# Shaping a minibinder against cytochrome c

Our target is a cytochrome c from *Pelistega suis*, a member of a family of heme proteins known for carrying electrons.

Target sequence: MKKILGAACMVLAASSVQAQSFQSTDDAIAYRQGAFQVLAAHVGRLRPVVRGQVPYNAEAVEDVVELIETLAELPWAGFGPGTEGGNSKKDIWANNKAFEDTRTQFIVNVKALKEAADKGDLELVKKSFNEVGQSCRTCHDNFRHKR

We start from this 72-residue minibinder: DDDYDDEVEDVTLDELPANLEFILEQFAKPVYNTPATRERILRKFEKFRKKFADSPEALRLIDEADRRIRAA

Here is the predicted structure of the unmutated complex.
């Protein structure tokens, strides 16, 4: 019985895992656009709850917000140097501190939403959801071309 | 495509004072205080004026908020 392969492939895979890069600018753009689309879809699941259109289920909201918190970390890998393009304004790279400050405020707001959801406090969830929305809109105002 | 257009349609007259104060509190944060965000906020205030045109009190609140945004 022949058991020939395994150890050499694992060594090579370990080396290549440290290189977190996209094959092209188009791949980086597609990645961040897809990451934002998934994030926006899950943020949108909270809107009927926050508007009082469906009953508040604290456990269901916690589960959605847990997912939002994870997804909120994903898009930024797509904005590395040399990834100018798509619907993104060049100010992201030219005024990178302002972009990073907006990103940081968005992450802070998502953490506050998570804390509100964990408490099961609908009024805190509404307030923190509105703050997340404000950080989304500000990022769009300054760093995304109008369609 | 502006999410604030949808929020304008959902804001009732009773909710307007709290909504305006929220906008002012957020815009006071340096990260949000930008010309592009100010421009979007002022456009939202024009939509509020149209929606609440029949309320002199609402119009006064919107005018005060507008002045505070422009001065910020």

The site is mostly helical and polar. It follows the target helix from N130 to N142, flanked by target R47 and R51, the target stretch from D101 to N109, and a target loop bearing R144 and K146. From here on, any residue not labelled as the target's belongs to the binder.

All the structures and binding outcomes here are computed, not measured. Each design is made from the running best and compared with it.

## Helix 2 and its surroundings

We begin with Q26R/A36S, which is predicted to bind worse than the start. R26 still rests on target Q134 and adds a salt bridge to target E131, while S36, in helix 3, stays against target D141. However, F22, Y32 and T37 each lose a contact, so the new bridge may come at the expense of the surrounding fit.

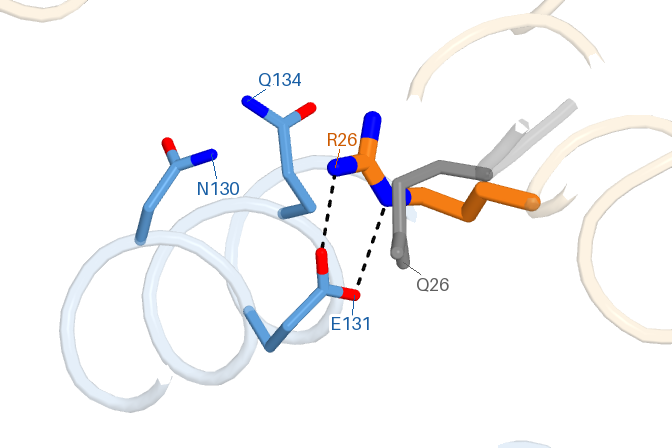
Q26R beside target N130, E131 and Q134, with the old side chain gray, the new one orange and target residues blue. Only one of the repeated predictions is pictured each time, with dashes for its possible hydrogen bonds; a bond that most other predictions lack is treated as absent in the text.

N19K, in helix 2, is predicted to bind better and becomes the running best. Neither asparagine nor lysine makes a lasting contact with the target, so the contacts don't explain the gain.

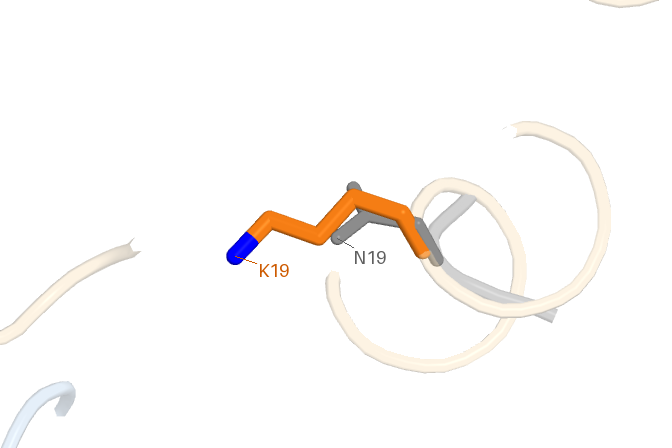
N19K, with no target residue near enough to draw.

## The N-terminal loop, helix 1 and helix 3

With D3E/E7L, predicted binding is about the same, and we keep neither substitution. In the loop, D3 only grazes target R47 and R137, whereas E3 makes a backbone hydrogen bond to target R47, and Y4 gains one to target R137. Position 7, in helix 1, has no stable partner in either model.

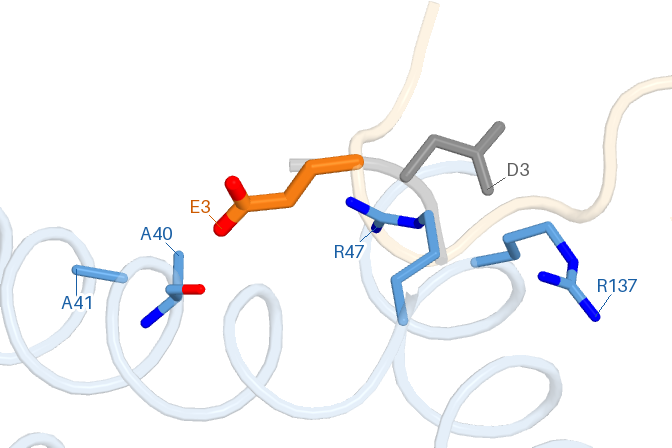
D3E with target A40, A41, R47 and R137.

Next comes D6Y/K44M, predicted to bind better, and we carry both forward. In helix 1, an aspartate that hardly reaches target R51 becomes a tyrosine lying against target R47. In helix 3, methionine removes a positive charge near target R137. D3 also gains a salt bridge to target R144, Y4 a hydrogen bond to target H140, and E7 packing against target R137. Either the ring or the reduced repulsion could be responsible.

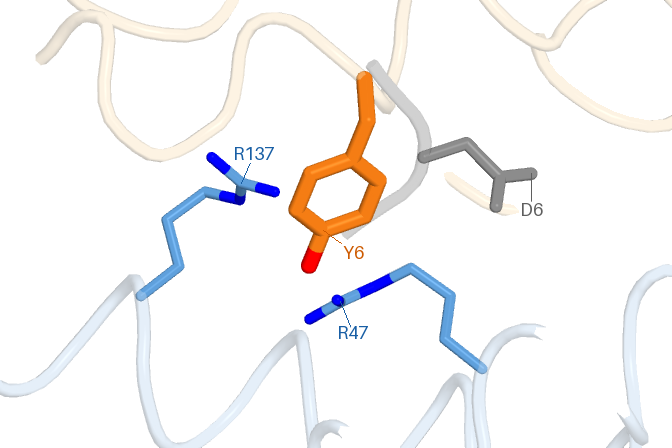
D6Y with target R47 and R137, the old binder laid onto the new pose.

## Around target Q134 and R137

Q26M gives a design predicted to bind worse. Methionine touches target Q134 as glutamine does, but Y32 loses its packing there, and T37 its packing on target D141. Despite new contacts elsewhere, a polar amide seems to suit this spot better than a hydrophobic chain.

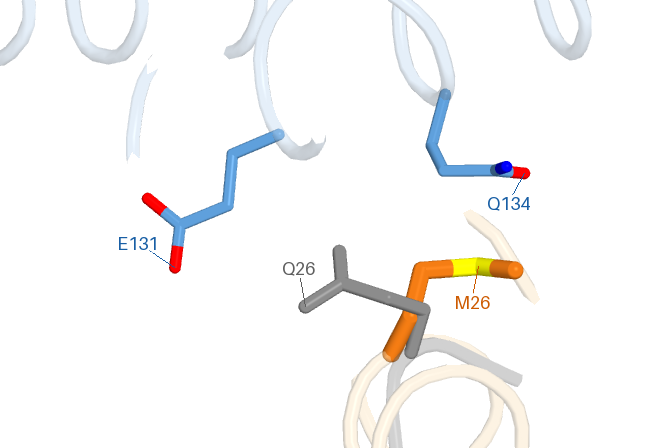
Q26M beside target E131 and Q134.

For D1E/E7L, predicted binding is essentially unchanged, so the running best stands. Position 1 gives up a marginal contact with target K146. L7 loses glutamate's salt bridge to target R137 but still lies against that arginine.

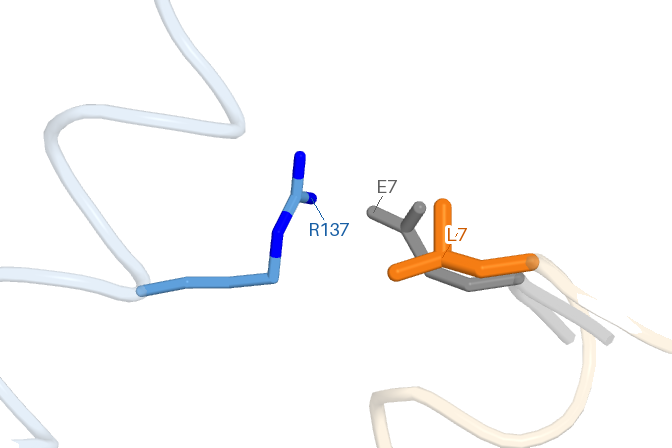
E7L beside target R137.

Now take Q26N, which is predicted to bind worse. Asparagine keeps the amide and the contact with target Q134, and K29 even gains a salt bridge to target E131. The contacts offer no clear cause, though the shorter side chain suggests that reach matters too.

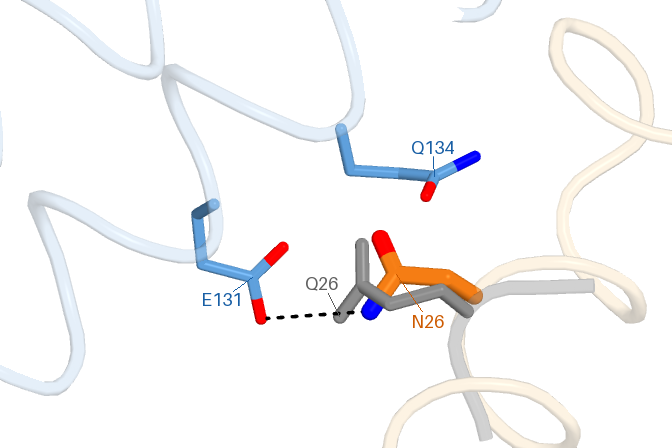
Q26N beside target E131 and Q134.

## Helices 1 and 2 and the loop that follows

The Y6K/F22I design is predicted to bind far worse. K6 loses the tyrosine's contact with target R47. In helix 2, F22 lies across target N130 and E131, while isoleucine reaches only the first. Two aromatic rings go at once, so we cannot divide the blame.

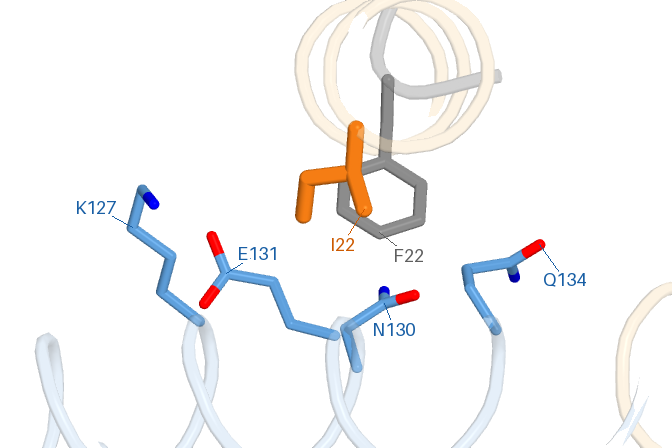
F22I with target K127, N130, E131 and Q134.

Y32L, on its own, is predicted to bind much worse. From the loop after helix 2, tyrosine nestles against target Q105, Q134, S135 and T138 and hydrogen-bonds to target N109. Of these, leucine keeps only target T138. The likely lesson is that this patch needs a broad ring with a polar tip.

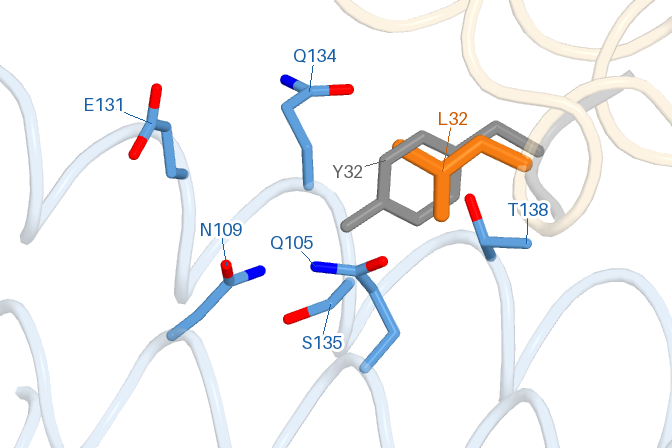
Y32L among target Q105, N109, E131, Q134, S135 and T138.

With E7D/Y32K, predicted binding is again far worse. The binder can't be placed reliably, so we have no new contacts to read. Losing the tyrosine's network is a plausible cause, given Y32L, although shortening E7, which pairs with target R137, may contribute.

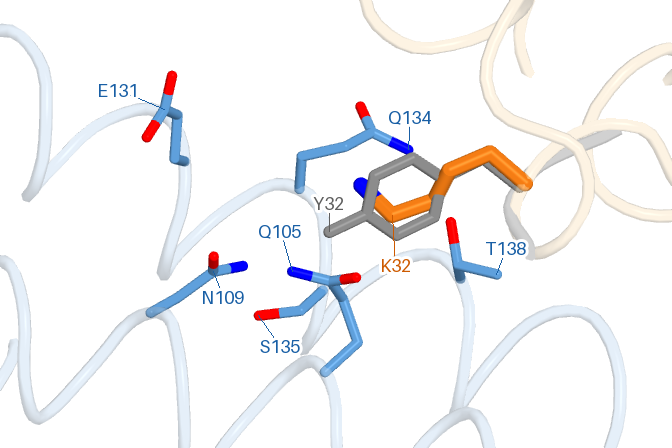
Y32K laid onto the earlier design's pose, with target Q105, N109, E131, Q134, S135 and T138.

## Helix 3 and the N-terminal segment

D1L/R40E is predicted to bind far worse. R40, in helix 3, rests on target R137 and D141 and forms a salt bridge with the aspartate. Glutamate finds a bridge to target K146 but puts a negative charge beside target D141, which loses its packing with A36 and its hydrogen bond with T37. That repulsion may outweigh the contacts L1 picks up with target Q37 and R144, though neither substitution is tested alone.

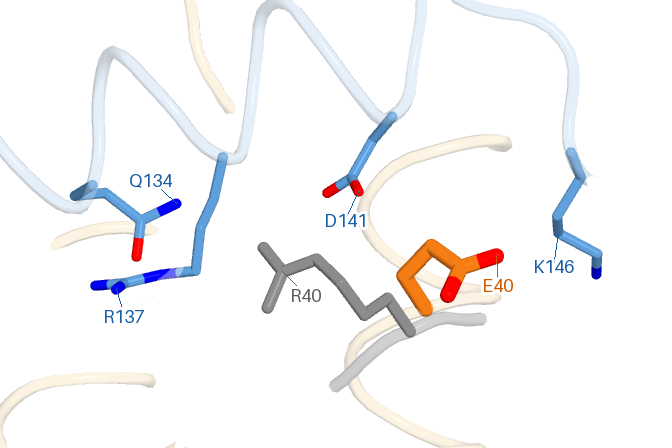
R40E with target Q134, R137, D141 and K146.

E7L by itself is predicted to bind about as well as the running best, and is not kept. Packing against target R137 survives, while the salt bridge to it goes, as does the one between D3 and target R144. Arginine has a hydrocarbon stem as well as a charge, and leaning on that stem may be enough here.

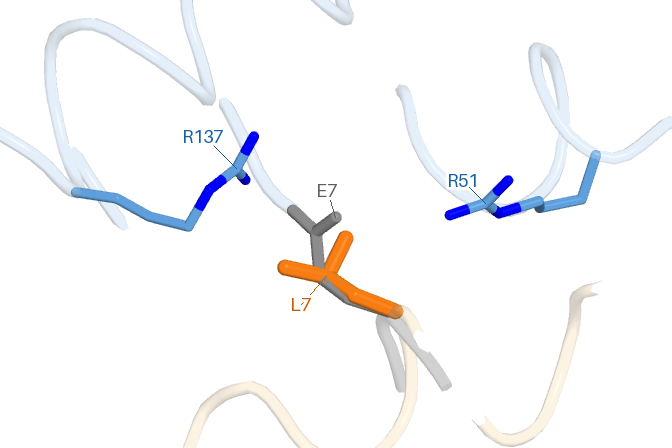
E7L with target R51 and R137.

For Y4E/R40D, the prediction is much worse binding. No dependable model of the complex emerges. The substitutions remove a ring that touches target R137 and hydrogen-bonds to target H140, and they swap the positive partner of target D141 for an acid. Either loss could matter.

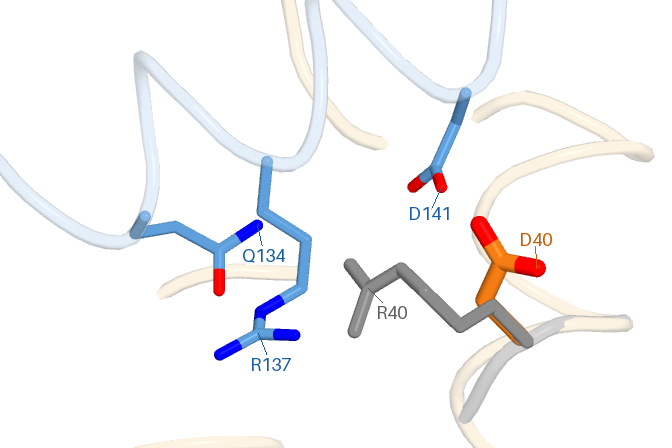
R40D laid onto the earlier design's pose, with target Q134, R137 and D141.

## Along the target helix from N130

F22Q is predicted to bind far worse. Glutamine touches target N130 and hydrogen-bonds to it, but loses the ring's packing on target E131. Q26 adds hydrogen bonds to both, while D3, E7 and T37 lose contacts. Extra hydrogen bonds apparently don't replace a flat, nonpolar face.

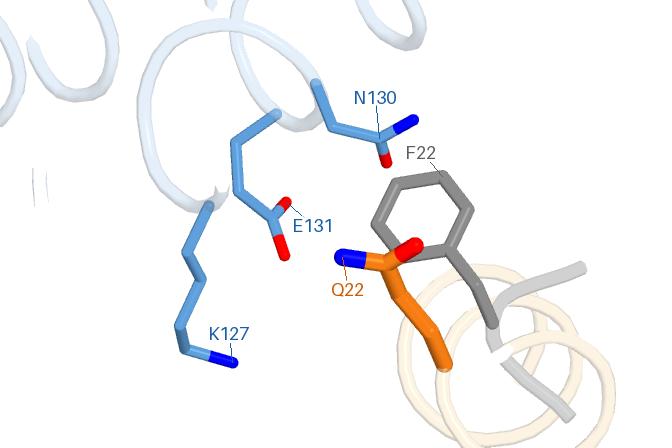
F22Q with target K127, N130 and E131.

A larger ring, F22W, also leaves predicted binding far worse. Tryptophan lies on target N130 and Q134, where phenylalanine covers target N130 and E131. Like isoleucine and glutamine, it misses target E131, which suggests that the exact shape counts.

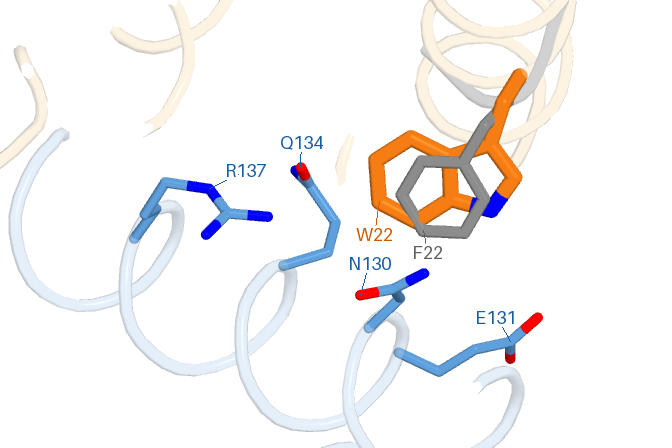
F22W with target N130, E131, Q134 and R137.

Then we have F22P/T37K, predicted to bind much worse. Its placement on the target is too uncertain to interpret. Proline removes the ring and may distort helix 2, while lysine replaces a compact helix 3 threonine that hydrogen-bonds to target D141.

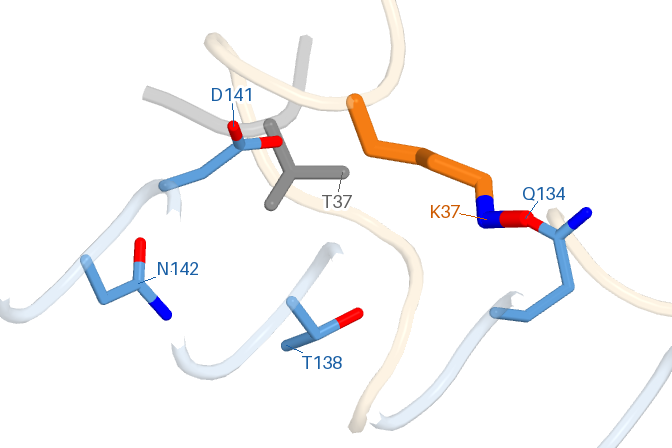
T37K laid onto the earlier design's pose, with target Q134, T138, D141 and N142.

## The N-terminal loop and helix 1

D3E/E7L, now on a binder carrying Y6 and M44, is predicted to bind better, and both substitutions stay. E3 keeps aspartate's salt bridge to target R144, and L7 retains the packing on target R137 without the charge pair. Recall that E7L alone loses the bridge to target R144 and brings no gain. Perhaps the longer glutamate preserves it alongside leucine. The same pair made no difference earlier, so its value seems to depend on the rest of the binder.

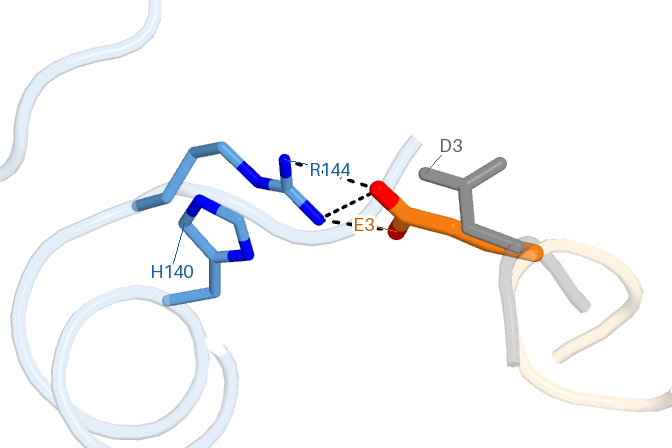
D3E with target H140 and R144.

## The whole interface

That design is our overall best. It carries D3E/D6Y/E7L/N19K/K44M, has a confidently modelled interface, and is predicted to bind far better than the start.

Final sequence: DDEYDYLVEDVTLDELPAKLEFILEQFAKPVYNTPATRERILRMFEKFRKKFADSPEALRLIDEADRRIRAA

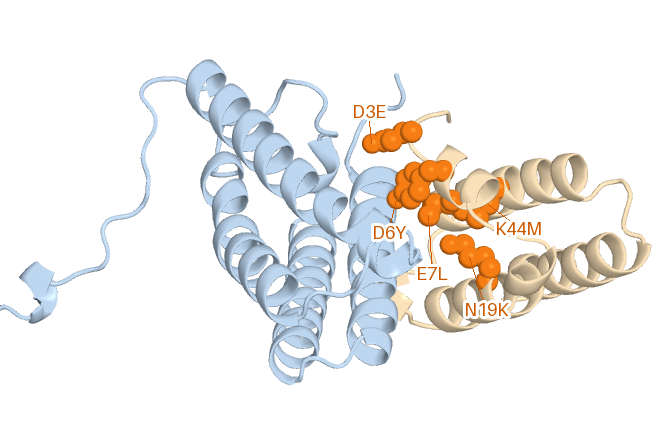
The final complex, with the target pale blue, the binder pale orange and side chains that differ from the start as orange spheres.

So what does this target want? The predictions favor two aromatic anchors: F22 across target N130 and E131, and Y32 in the polar patch around target N109. They favor glutamine at 26, against target Q134. They also appear to favor T37 and R40 as partners for target D141, though that evidence comes from paired substitutions.

Toward the binder's N-terminus, the favored combination is glutamate at 3 for target R144, with Y4, Y6 and L7 lying against target arginines. It comes with an uncharged methionine at 44 and, for reasons the contacts don't reveal, lysine at 19.

The predictions argue against resizing the anchors, placing an acid beside target D141, or giving up well-fitted packing just to add a hydrogen bond or salt bridge.